# Reading an antibody interface on a nucleoid DNA-binding protein

A leucine projects from a helix of our target, a bacterial nucleoid DNA-binding protein, offering a greasy surface among small alanines and polar side chains. The binder is an antibody Fv. Every structure and binding effect here comes from computational prediction, not measurement.

Target sequence: MNKQELLEAVASQTGTSKSAAEESINAVLATVLTEVSAGHAVQLIGFGTFGRGERAARTGRNPQTGEAVDIAAAKTVKFTAGKAFKDAVNAS

Starting design: VH: QITLKESGPTLVKPTQTLTLTCTVSGFSSNGYEDHWIRQPPGKALEWLGVIFVFDITFYNAAFMSRLTITKDNSKNQVVLTMNNMDPVDTATYYCARAEVPTREIEYWGQGTLVTVSS VL: DIQMTQSPSSLSASVGDRVTITCKASQDIEKRLAWYQQKPGKAPKLLIYDASSRYTGVPDRFSGSGYGTDFTFTISSLQPEDIATYFCQQYRSHRGTFGQGTKLEIK

Backbone model:
Amino acid sequence: MNKQELLEAVASQTGTSKSAAEESINAVLATVLTEVSAGHAVQLIGFGTFGRGERAARTGRNPQTGEAVDIAAAKTVKFTAGKAFKDAVNAS
Amino acid sequence: QITLKESGPTLVKPTQTLTLTCTVSGFSSNGYEDHWIRQPPGKALEWLGVIFVFDITFYNAAFMSRLTITKDNSKNQVVLTMNNMDPVDTATYYCARAEVPTREIEYWGQGTLVTVSS
Amino acid sequence: DIQMTQSPSSLSASVGDRVTITCKASQDIEKRLAWYQQKPGKAPKLLIYDASSRYTGVPDRFSGSGYGTDFTFTISSLQPEDIATYFCQQYRSHRGTFGQGTKLEIK
């Protein structure tokens, strides 16, 4: 299911136009993006939590040359599925 | 350091479609959102719309039916398309950038005056 | 959309005066408000963000305050180079809206 198919499904389930569904879904995506980028979690109880993680700076190796390379610290994006979601997937 | 520059026609006839291009120079270490804002001569700033990472867009409801904002990431360009221009759309058009975590508009282009007349 | 009502629409003051401009939001925007300076023929420049934080390089005479719906911008001692139009903008929503502006002139 791609984004266009998701929008159609949401519009059908809510009895709204595809345009209205798109506006709502885009607002959800943009809000999750901005909150997580600011270091805040977005928690949907039972479903899961969107959050920001961190990876420390380290030294690695170029796999083609064998030379040491510095790998900078980075911020990461993580999703931790809730128990209800995991249980529903496993029961199928 | 981020710089933005608007380019496109300065004179447009009524009913024609306006296309403006914002060319962004410099590096951003964070995610960003790019805005289009206009200012009719002697009047207030009017927010038109924004495009985010993932090409997510929001538009001012008053312009939503005739306004499109797109990106060309290969050229670092943000493009405004506005259909059915009218003399009341005569304004200076700005592109502007905010970083996603903070969201205040930090960088403004110099603006380009677009005149709509016969 | 969130409406921003800015007052006064114009203001005339003398060098050295304290200048105050207000902005009122139609909805609670918390602290998500910026103030911009626009000199004639130029693009706006960011002065204040998050209602009260001065942007880099902005002189101490510029300040902002407020939370929720009522916001204030102050120039503590007006200088000749402060002739400009000043705008507030909310960014609580993804549809950022501007106040109508305050044109500041020197007597």

H: and L: mark the binder's heavy and light chains, and target residues have no prefix. Numbering runs sequentially along each chain.

At the start, H:Phe54 and H:Val100 meet that leucine, Leu33. H:Ile56 and H:Phe58 cover the stretch from Asn26 to Ala30, while CDR-H3 reaches Thr34 and Ser37. L:His94 hydrogen-bonds to Thr31, and L:Arg95 forms a salt bridge with Glu23. Each step is compared with the parent, the best design so far.

## 1. CDR-H2 and CDR-L1

What happens with H:T57N/L:R32Y? Predicted affinity is about the same, and the parent stays. Threonine or asparagine at H:57 only grazes Asn26, and neither arginine nor tyrosine at L:32 holds a lasting contact, so there is probably little to gain or lose.

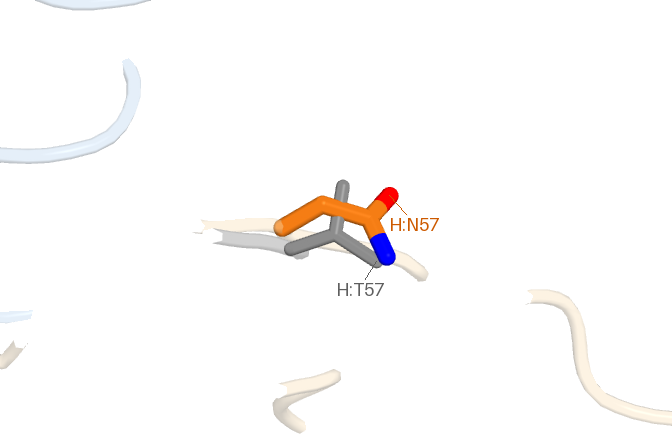
H:T57N is shown with the old side chain gray and the new one orange; target residues, blue in close-ups, are too distant to appear. Throughout, dashed lines are the polar contacts of just the one model drawn; the text follows the consensus of the predictions, so the two can differ.

## 2. A hydroxyl in CDR-H2

Does the single hydroxyl added by H:F58Y matter? It is predicted to diminish binding and is dropped. H:Phe58 lies against Asn26, Ala27 and Ala30, where a hydroxyl might lack room or a hydrogen-bond partner. That remains a guess, because the tyrosine variant cannot be placed reliably.

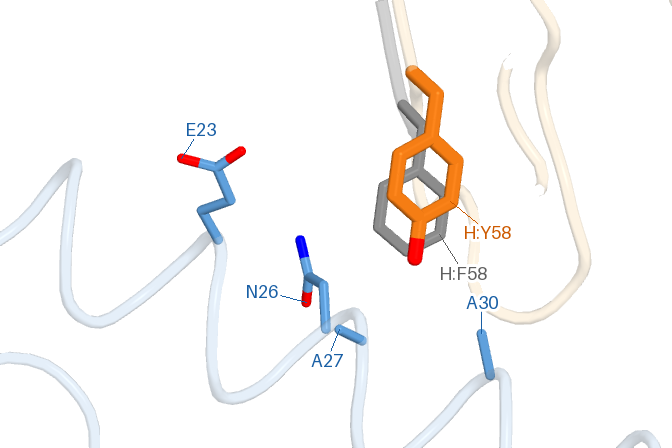
H:F58Y is shown with target Glu23, Asn26, Ala27 and Ala30.

## 3. CDR-H2 and CDR-L3

How does H:F54L/L:H94I/L:R95H fare? It is a comparable predicted binder, so the parent stands. H:Leu54 keeps the contact with Leu33. The Thr31 hydrogen bond and Glu23 salt bridge disappear, leaving L:Ile94 just brushing Ala30 and L:His95 brushing Glu23, and H:Arg103 leaves Thr34. A new backbone hydrogen bond between H:Thr57 and Asn26 may partly compensate.

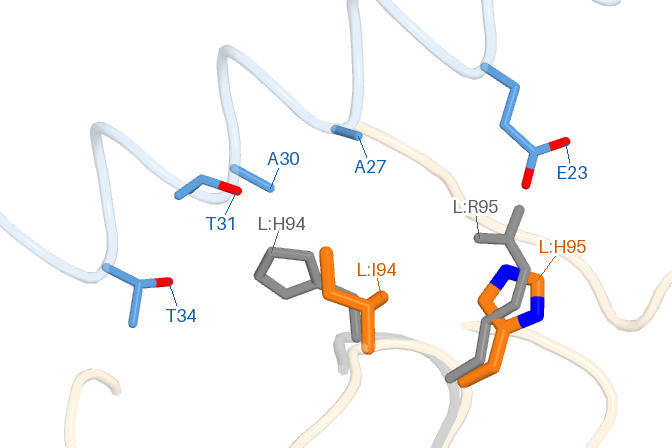
L:H94I/L:R95H is shown with target Glu23, Ala30 and Thr31.

## 4. Exchanging rings and charges

What about H:F54R/L:R32Y? Predicted binding hardly moves, and neither edit is kept. H:Arg54 gives up the ring's contact with Leu33, and L:Tyr32 again finds no partner. Next door, H:Asp55 settles against Lys3 with a salt bridge and a backbone hydrogen bond, perhaps offsetting the lost hydrophobic contact.

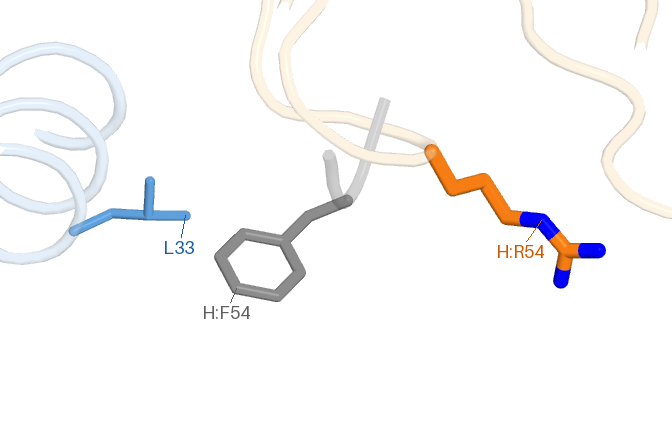
H:F54R is shown beside target Leu33.

## 5. The proline in CDR-H3

What does H:P101S do? Predicted affinity is higher, and this variant becomes the parent. Serine rests against Ser37 as proline does, while H:Val100 loses its contact with Thr34. The contacts do not explain the gain, though a small polar residue free of proline's ring may let the loop sit more comfortably.

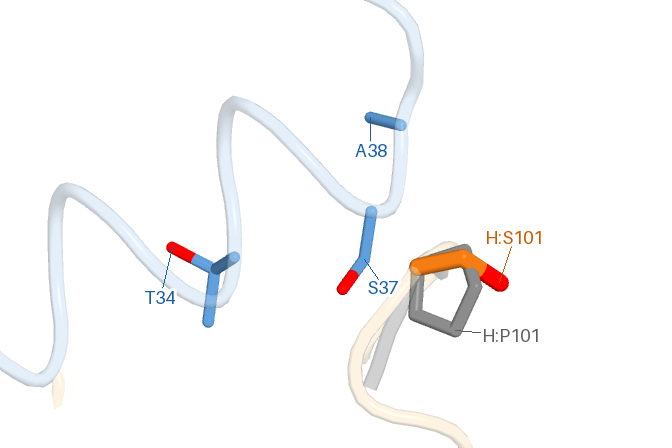
H:P101S is shown with target Thr34, Ser37 and Ala38.

## 6. Both third loops

Where does H:V100I/H:S101V/L:R95S take us? To a far poorer predicted binder, which is discarded. In the parent, these positions meet Leu33, Ser37 and Glu23 respectively, but the variant's arrangement is too uncertain to read. Extra branched bulk in CDR-H3 and removal of the charge facing Glu23 could both contribute.

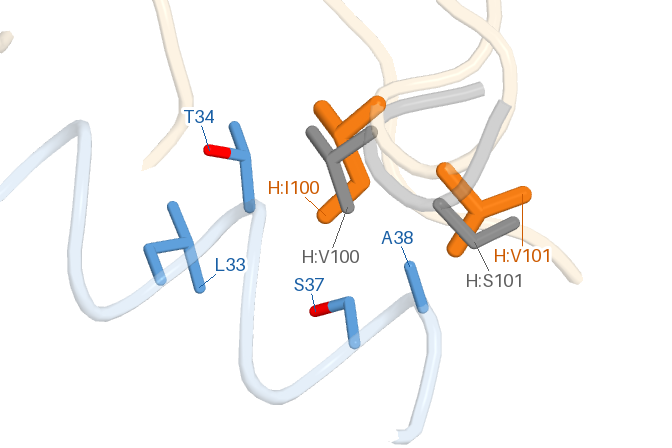
H:V100I/H:S101V is shown with target Leu33, Thr34, Ser37 and Ala38.

## 7. CDR-H1, CDR-H2 and CDR-L3

What should we expect of H:N30T/H:F52L/L:H94F? The set is predicted to boost binding and is carried forward. L:Phe94 gives up histidine's hydrogen bond to Thr31 but spreads across Ala30, Thr31 and Thr34, whose methyl groups plausibly suit a nonpolar ring. With leucine, the contact at H:52 shifts from Leu33 to Ala30, and H:Val53 now meets Leu33. H:30 stays off the target. No single edit can claim the gain.

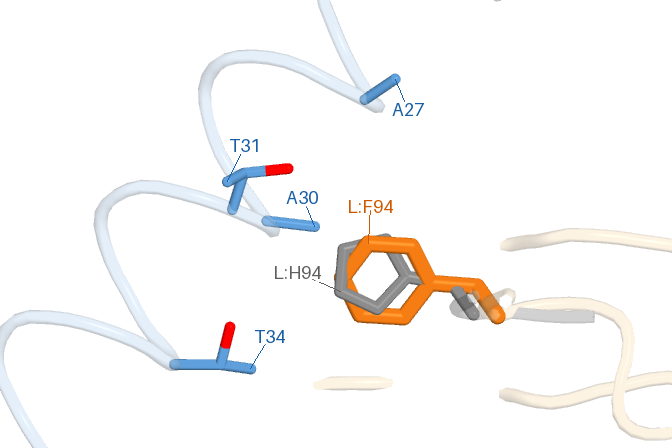
L:H94F is shown with target Ala27, Ala30, Thr31 and Thr34.

## 8. A reversal in CDR-H1

Does undoing one of those edits, with H:T30N, change anything? Predicted affinity stays level, and the parent keeps threonine. Neither residue engages the target, although a salt bridge appears elsewhere, between L:Arg32 and Glu35. The previous gain therefore probably comes from H:52, L:94 or both.

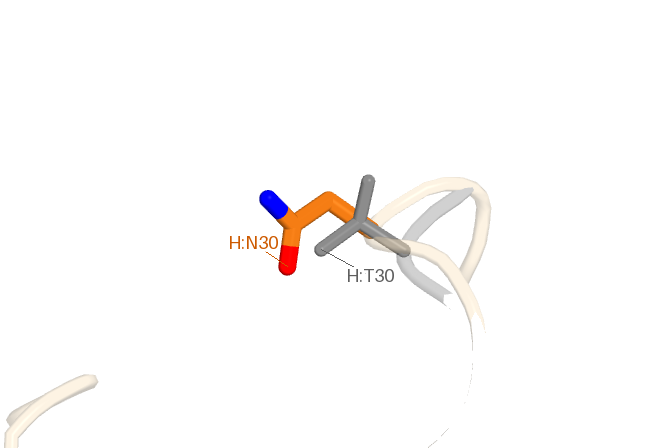
H:T30N is shown with no target residue near enough to draw.

## 9. Neighbours in CDR-H2

How does H:L52F/H:V53P compare? It is a better predicted binder and the new parent. The restored H:Phe52 trades leucine's contact with Ala30 for Thr34, which L:Phe94 relinquishes. H:Pro53 lies against Leu33, as valine does. Proline may stiffen the loop in a shape that suits the neighbouring ring, but the two effects are not separated.

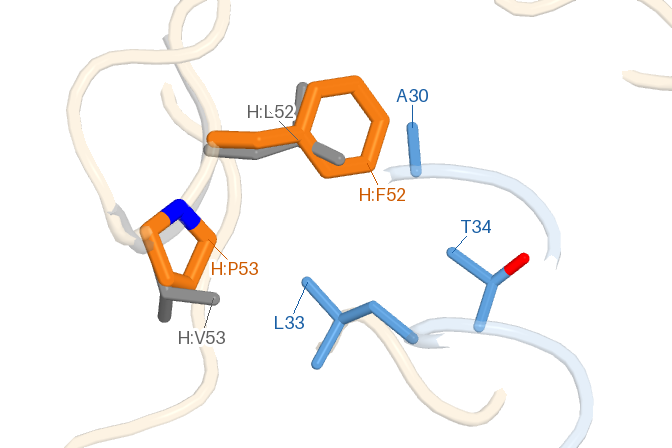
H:L52F/H:V53P is shown with target Ala30, Leu33 and Thr34.

## 10. An acid in CDR-H3

What follows from removing a charge with H:E106Q? Predicted binding is essentially unchanged, so glutamate remains. Neither the acid nor the amide makes a stable contact, which suggests that this charge matters little to the target.

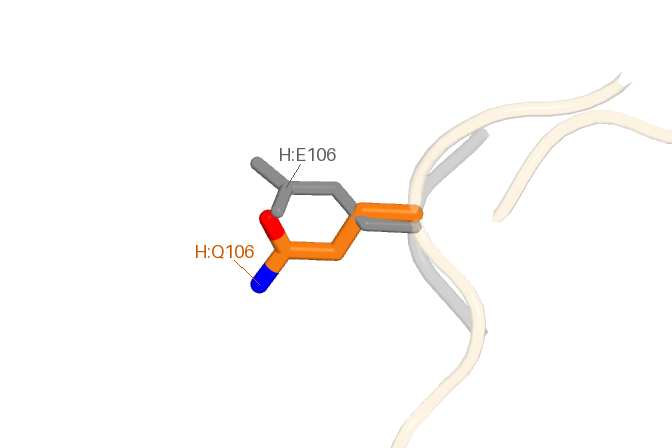
H:E106Q is shown with no target residue in drawing range.

## 11. Neighbours in CDR-L3

Which way does L:F94L/L:R95D go? Predicted affinity is lower, and the parent stays. L:Leu94 touches Ala27 and Ala30 instead of Ala30 and Thr31, and H:Phe52 picks up Ala30. L:Asp95 loses the salt bridge, as expected of an acid facing Glu23. Charge reversal is a plausible cost, yet step 3 loses that bridge with little net effect, so the missing ring may matter too.

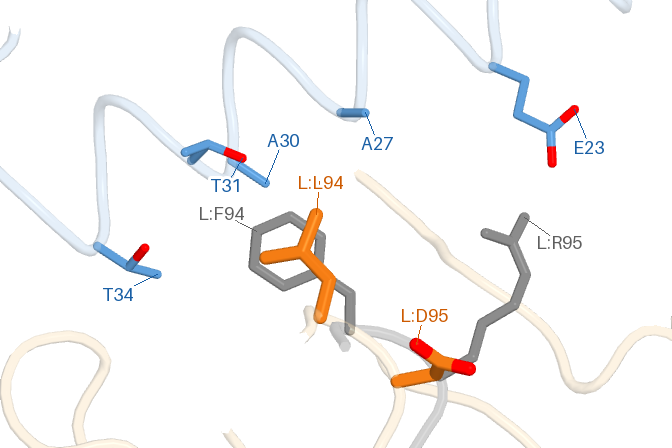
L:F94L/L:R95D is shown with target Glu23, Ala27, Ala30 and Thr31.

## 12. Isoleucine with light-chain edits

What is the effect of H:V100I/L:R32Y/L:F94H? It is predicted to diminish binding sharply and is set aside. H:Ile100 keeps Leu33 and also reaches Ser37, while L:Tyr32 loses arginine's faint contact with Glu35. L:His94 stays on Ala30 and regains the Thr31 hydrogen bond. Added contacts need not help: isoleucine may crowd the helix, and that bond may not repay the cost of burying a polar ring.

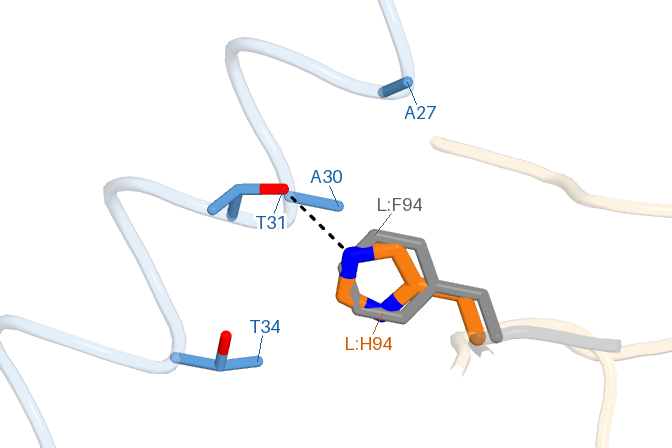
L:F94H is shown among target Ala27, Ala30, Thr31 and Thr34.

## 13. Alanine with light-chain edits

And if the combination is H:S101A/L:R32Y/L:F94H? This is a poorer predicted binder than the parent, which is retained. H:Ala101 still meets Ser37, without serine's hydroxyl. The light chain again loses touch with Glu35 and hydrogen-bonds to Thr31. Suspicion falls on the shared pair, while the larger drop in step 12 suggests that H:Ile100 costs more than H:Ala101.

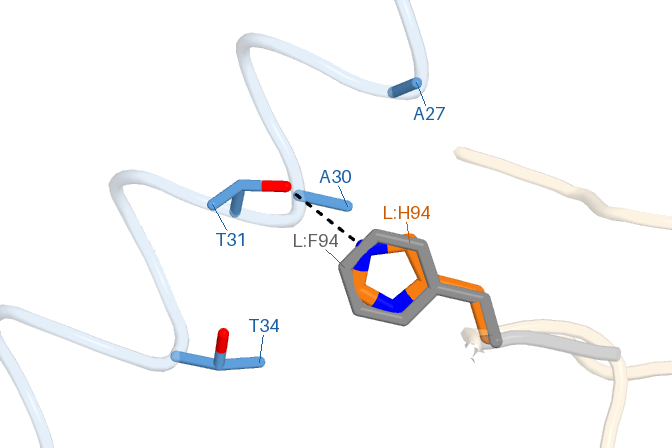
L:F94H is shown facing target Ala27, Ala30, Thr31 and Thr34.

## 14. CDR-H1 and CDR-H3

What comes of H:T30D/H:V100I/H:S101P? Predicted affinity is lower, and nothing is kept. H:Asp30, like threonine, stays clear of the target. H:Ile100 adds Thr34 to its Leu33 contact, and H:Pro101 extends from Ser37 to Ala38. The loss fits the preference for serine over proline in step 5, although the other edits may contribute.

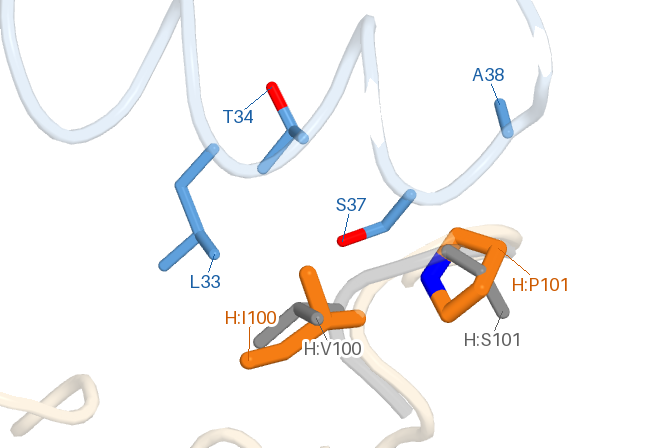
H:V100I/H:S101P is shown with target Leu33, Thr34, Ser37 and Ala38.

## 15. Leucine in CDR-H3

How much difference does H:V100L make alone? Very little to predicted binding, so valine stays. Both side chains lie against Leu33. Leucine branches farther from the backbone than isoleucine and may fit more easily, but the isoleucine variants all carry other edits, which clouds the comparison.

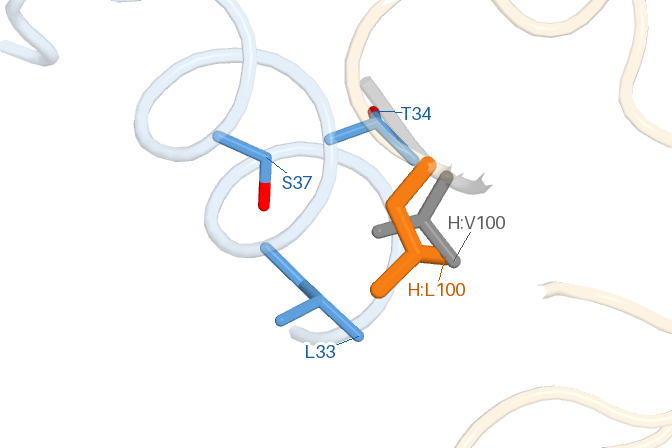
H:V100L is shown with target Leu33, Thr34 and Ser37.

## 16. A hydroxyl on each chain

What do we get from H:F52Y/L:G96S? Predicted affinity is similar, and the parent holds. Where H:Phe52 rests on Thr34, tyrosine only skims Leu33 and Thr34. Neither glycine nor serine at L:96, in CDR-L3, engages the target. Close contact from H:52 therefore seems dispensable here.

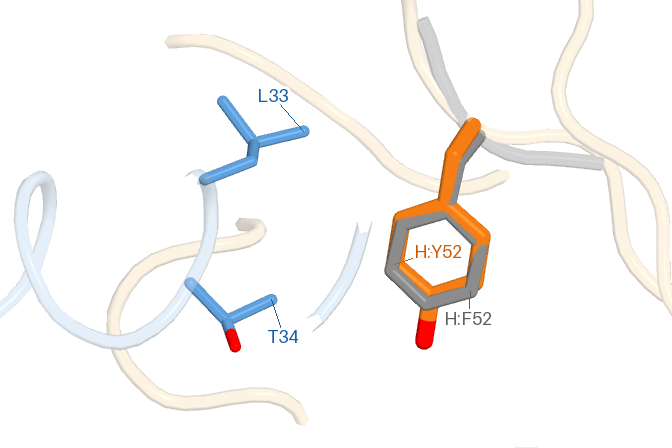
H:F52Y is shown with target Leu33 and Thr34.

## 17. Along CDR-H3

How does the loop respond to H:V100L/H:S101R/H:R103W? Predicted affinity is far lower, and the edits are dropped. H:Leu100 retains Leu33, and H:Trp103 takes over arginine's contact with Thr34. H:Arg101 stretches over Ser37 to Ala38 and brings its positive charge near Lys75. Since H:V100L alone is neutral, repulsion or crowding at H:101 is a reasonable suspect, though the tryptophan is not cleared.

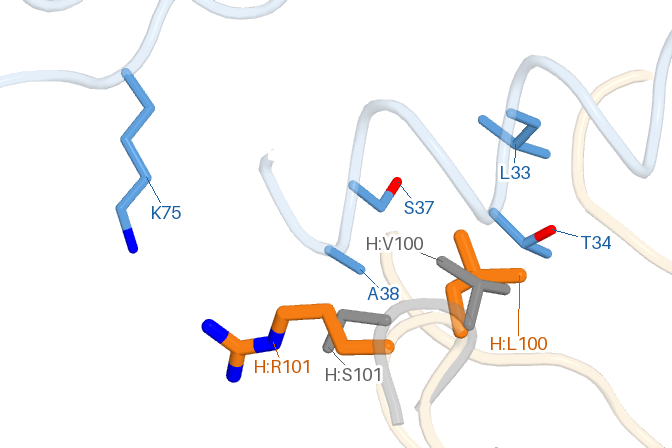
H:V100L/H:S101R is shown with target Leu33, Ser37, Ala38 and Lys75.

## 18. CDR-H2, CDR-H3 and CDR-L3

What would you expect from H:F54M/H:S101R/L:F94V? It is a much poorer predicted binder, leaving the parent in place. With the rings gone, H:Met54 scarcely reaches Leu33, and L:Val94 leaves Thr31 and only grazes Ala30. H:Arg101 again spans Ser37 and Ala38, this time with no close approach to Lys75 evident. Its bulk and the thinner hydrophobic contact may share the blame.

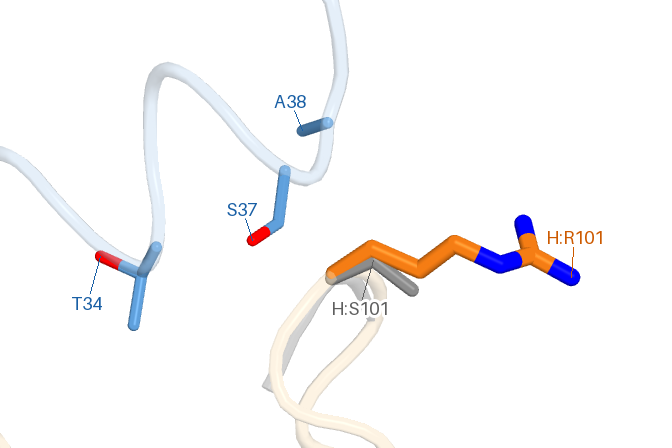
H:S101R is shown with target Thr34, Ser37 and Ala38.

## What does this target want?

The best design is the parent from step 9, which differs from the start by H:N30T/H:V53P/H:P101S/L:H94F. Its predicted affinity is far higher than the starting design's, and its interface is modelled with moderate confidence.

Final design: VH: QITLKESGPTLVKPTQTLTLTCTVSGFSSTGYEDHWIRQPPGKALEWLGVIFPFDITFYNAAFMSRLTITKDNSKNQVVLTMNNMDPVDTATYYCARAEVSTREIEYWGQGTLVTVSS VL: DIQMTQSPSSLSASVGDRVTITCKASQDIEKRLAWYQQKPGKAPKLLIYDASSRYTGVPDRFSGSGYGTDFTFTISSLQPEDIATYFCQQYRSFRGTFGQGTKLEIK

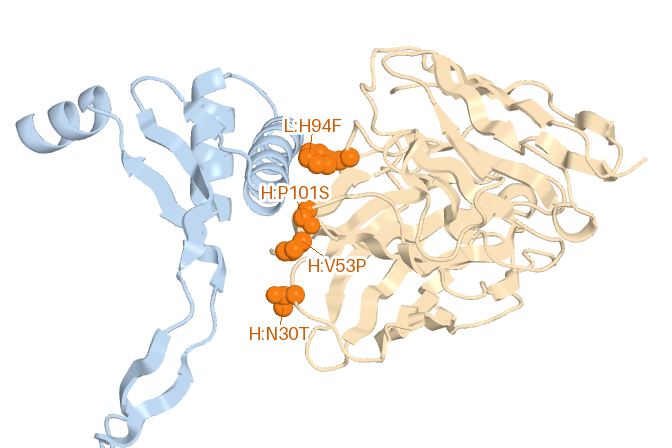
The whole final complex is shown with the target pale blue, the binder pale orange and the side chains that differ from the start as orange spheres.

The predictions favor a largely nonpolar cover along the target helix. H:Pro53, H:Phe54 and H:Val100 surround Leu33, with leucine also tolerated at H:100. H:Ile56 and H:Phe58 cover Asn26 to Ala30, and H:Phe52 and H:Arg103 meet Thr34. The best predicted binders lay phenylalanine at L:94 over Ala30 and Thr31. At the polar ends of the site, they place a small serine at H:101 beside Ser37 and keep the positive L:Arg95 opposite Glu23.

Single edits argue against tyrosine at H:58 and proline at H:101. Combined edits, with less certainty, warn against arginine or valine at H:101, isoleucine at H:100, an acid at L:95 and replacing L:Phe94. Judge an edit by how its side chain suits the site, because touching more of this target does not by itself raise predicted affinity.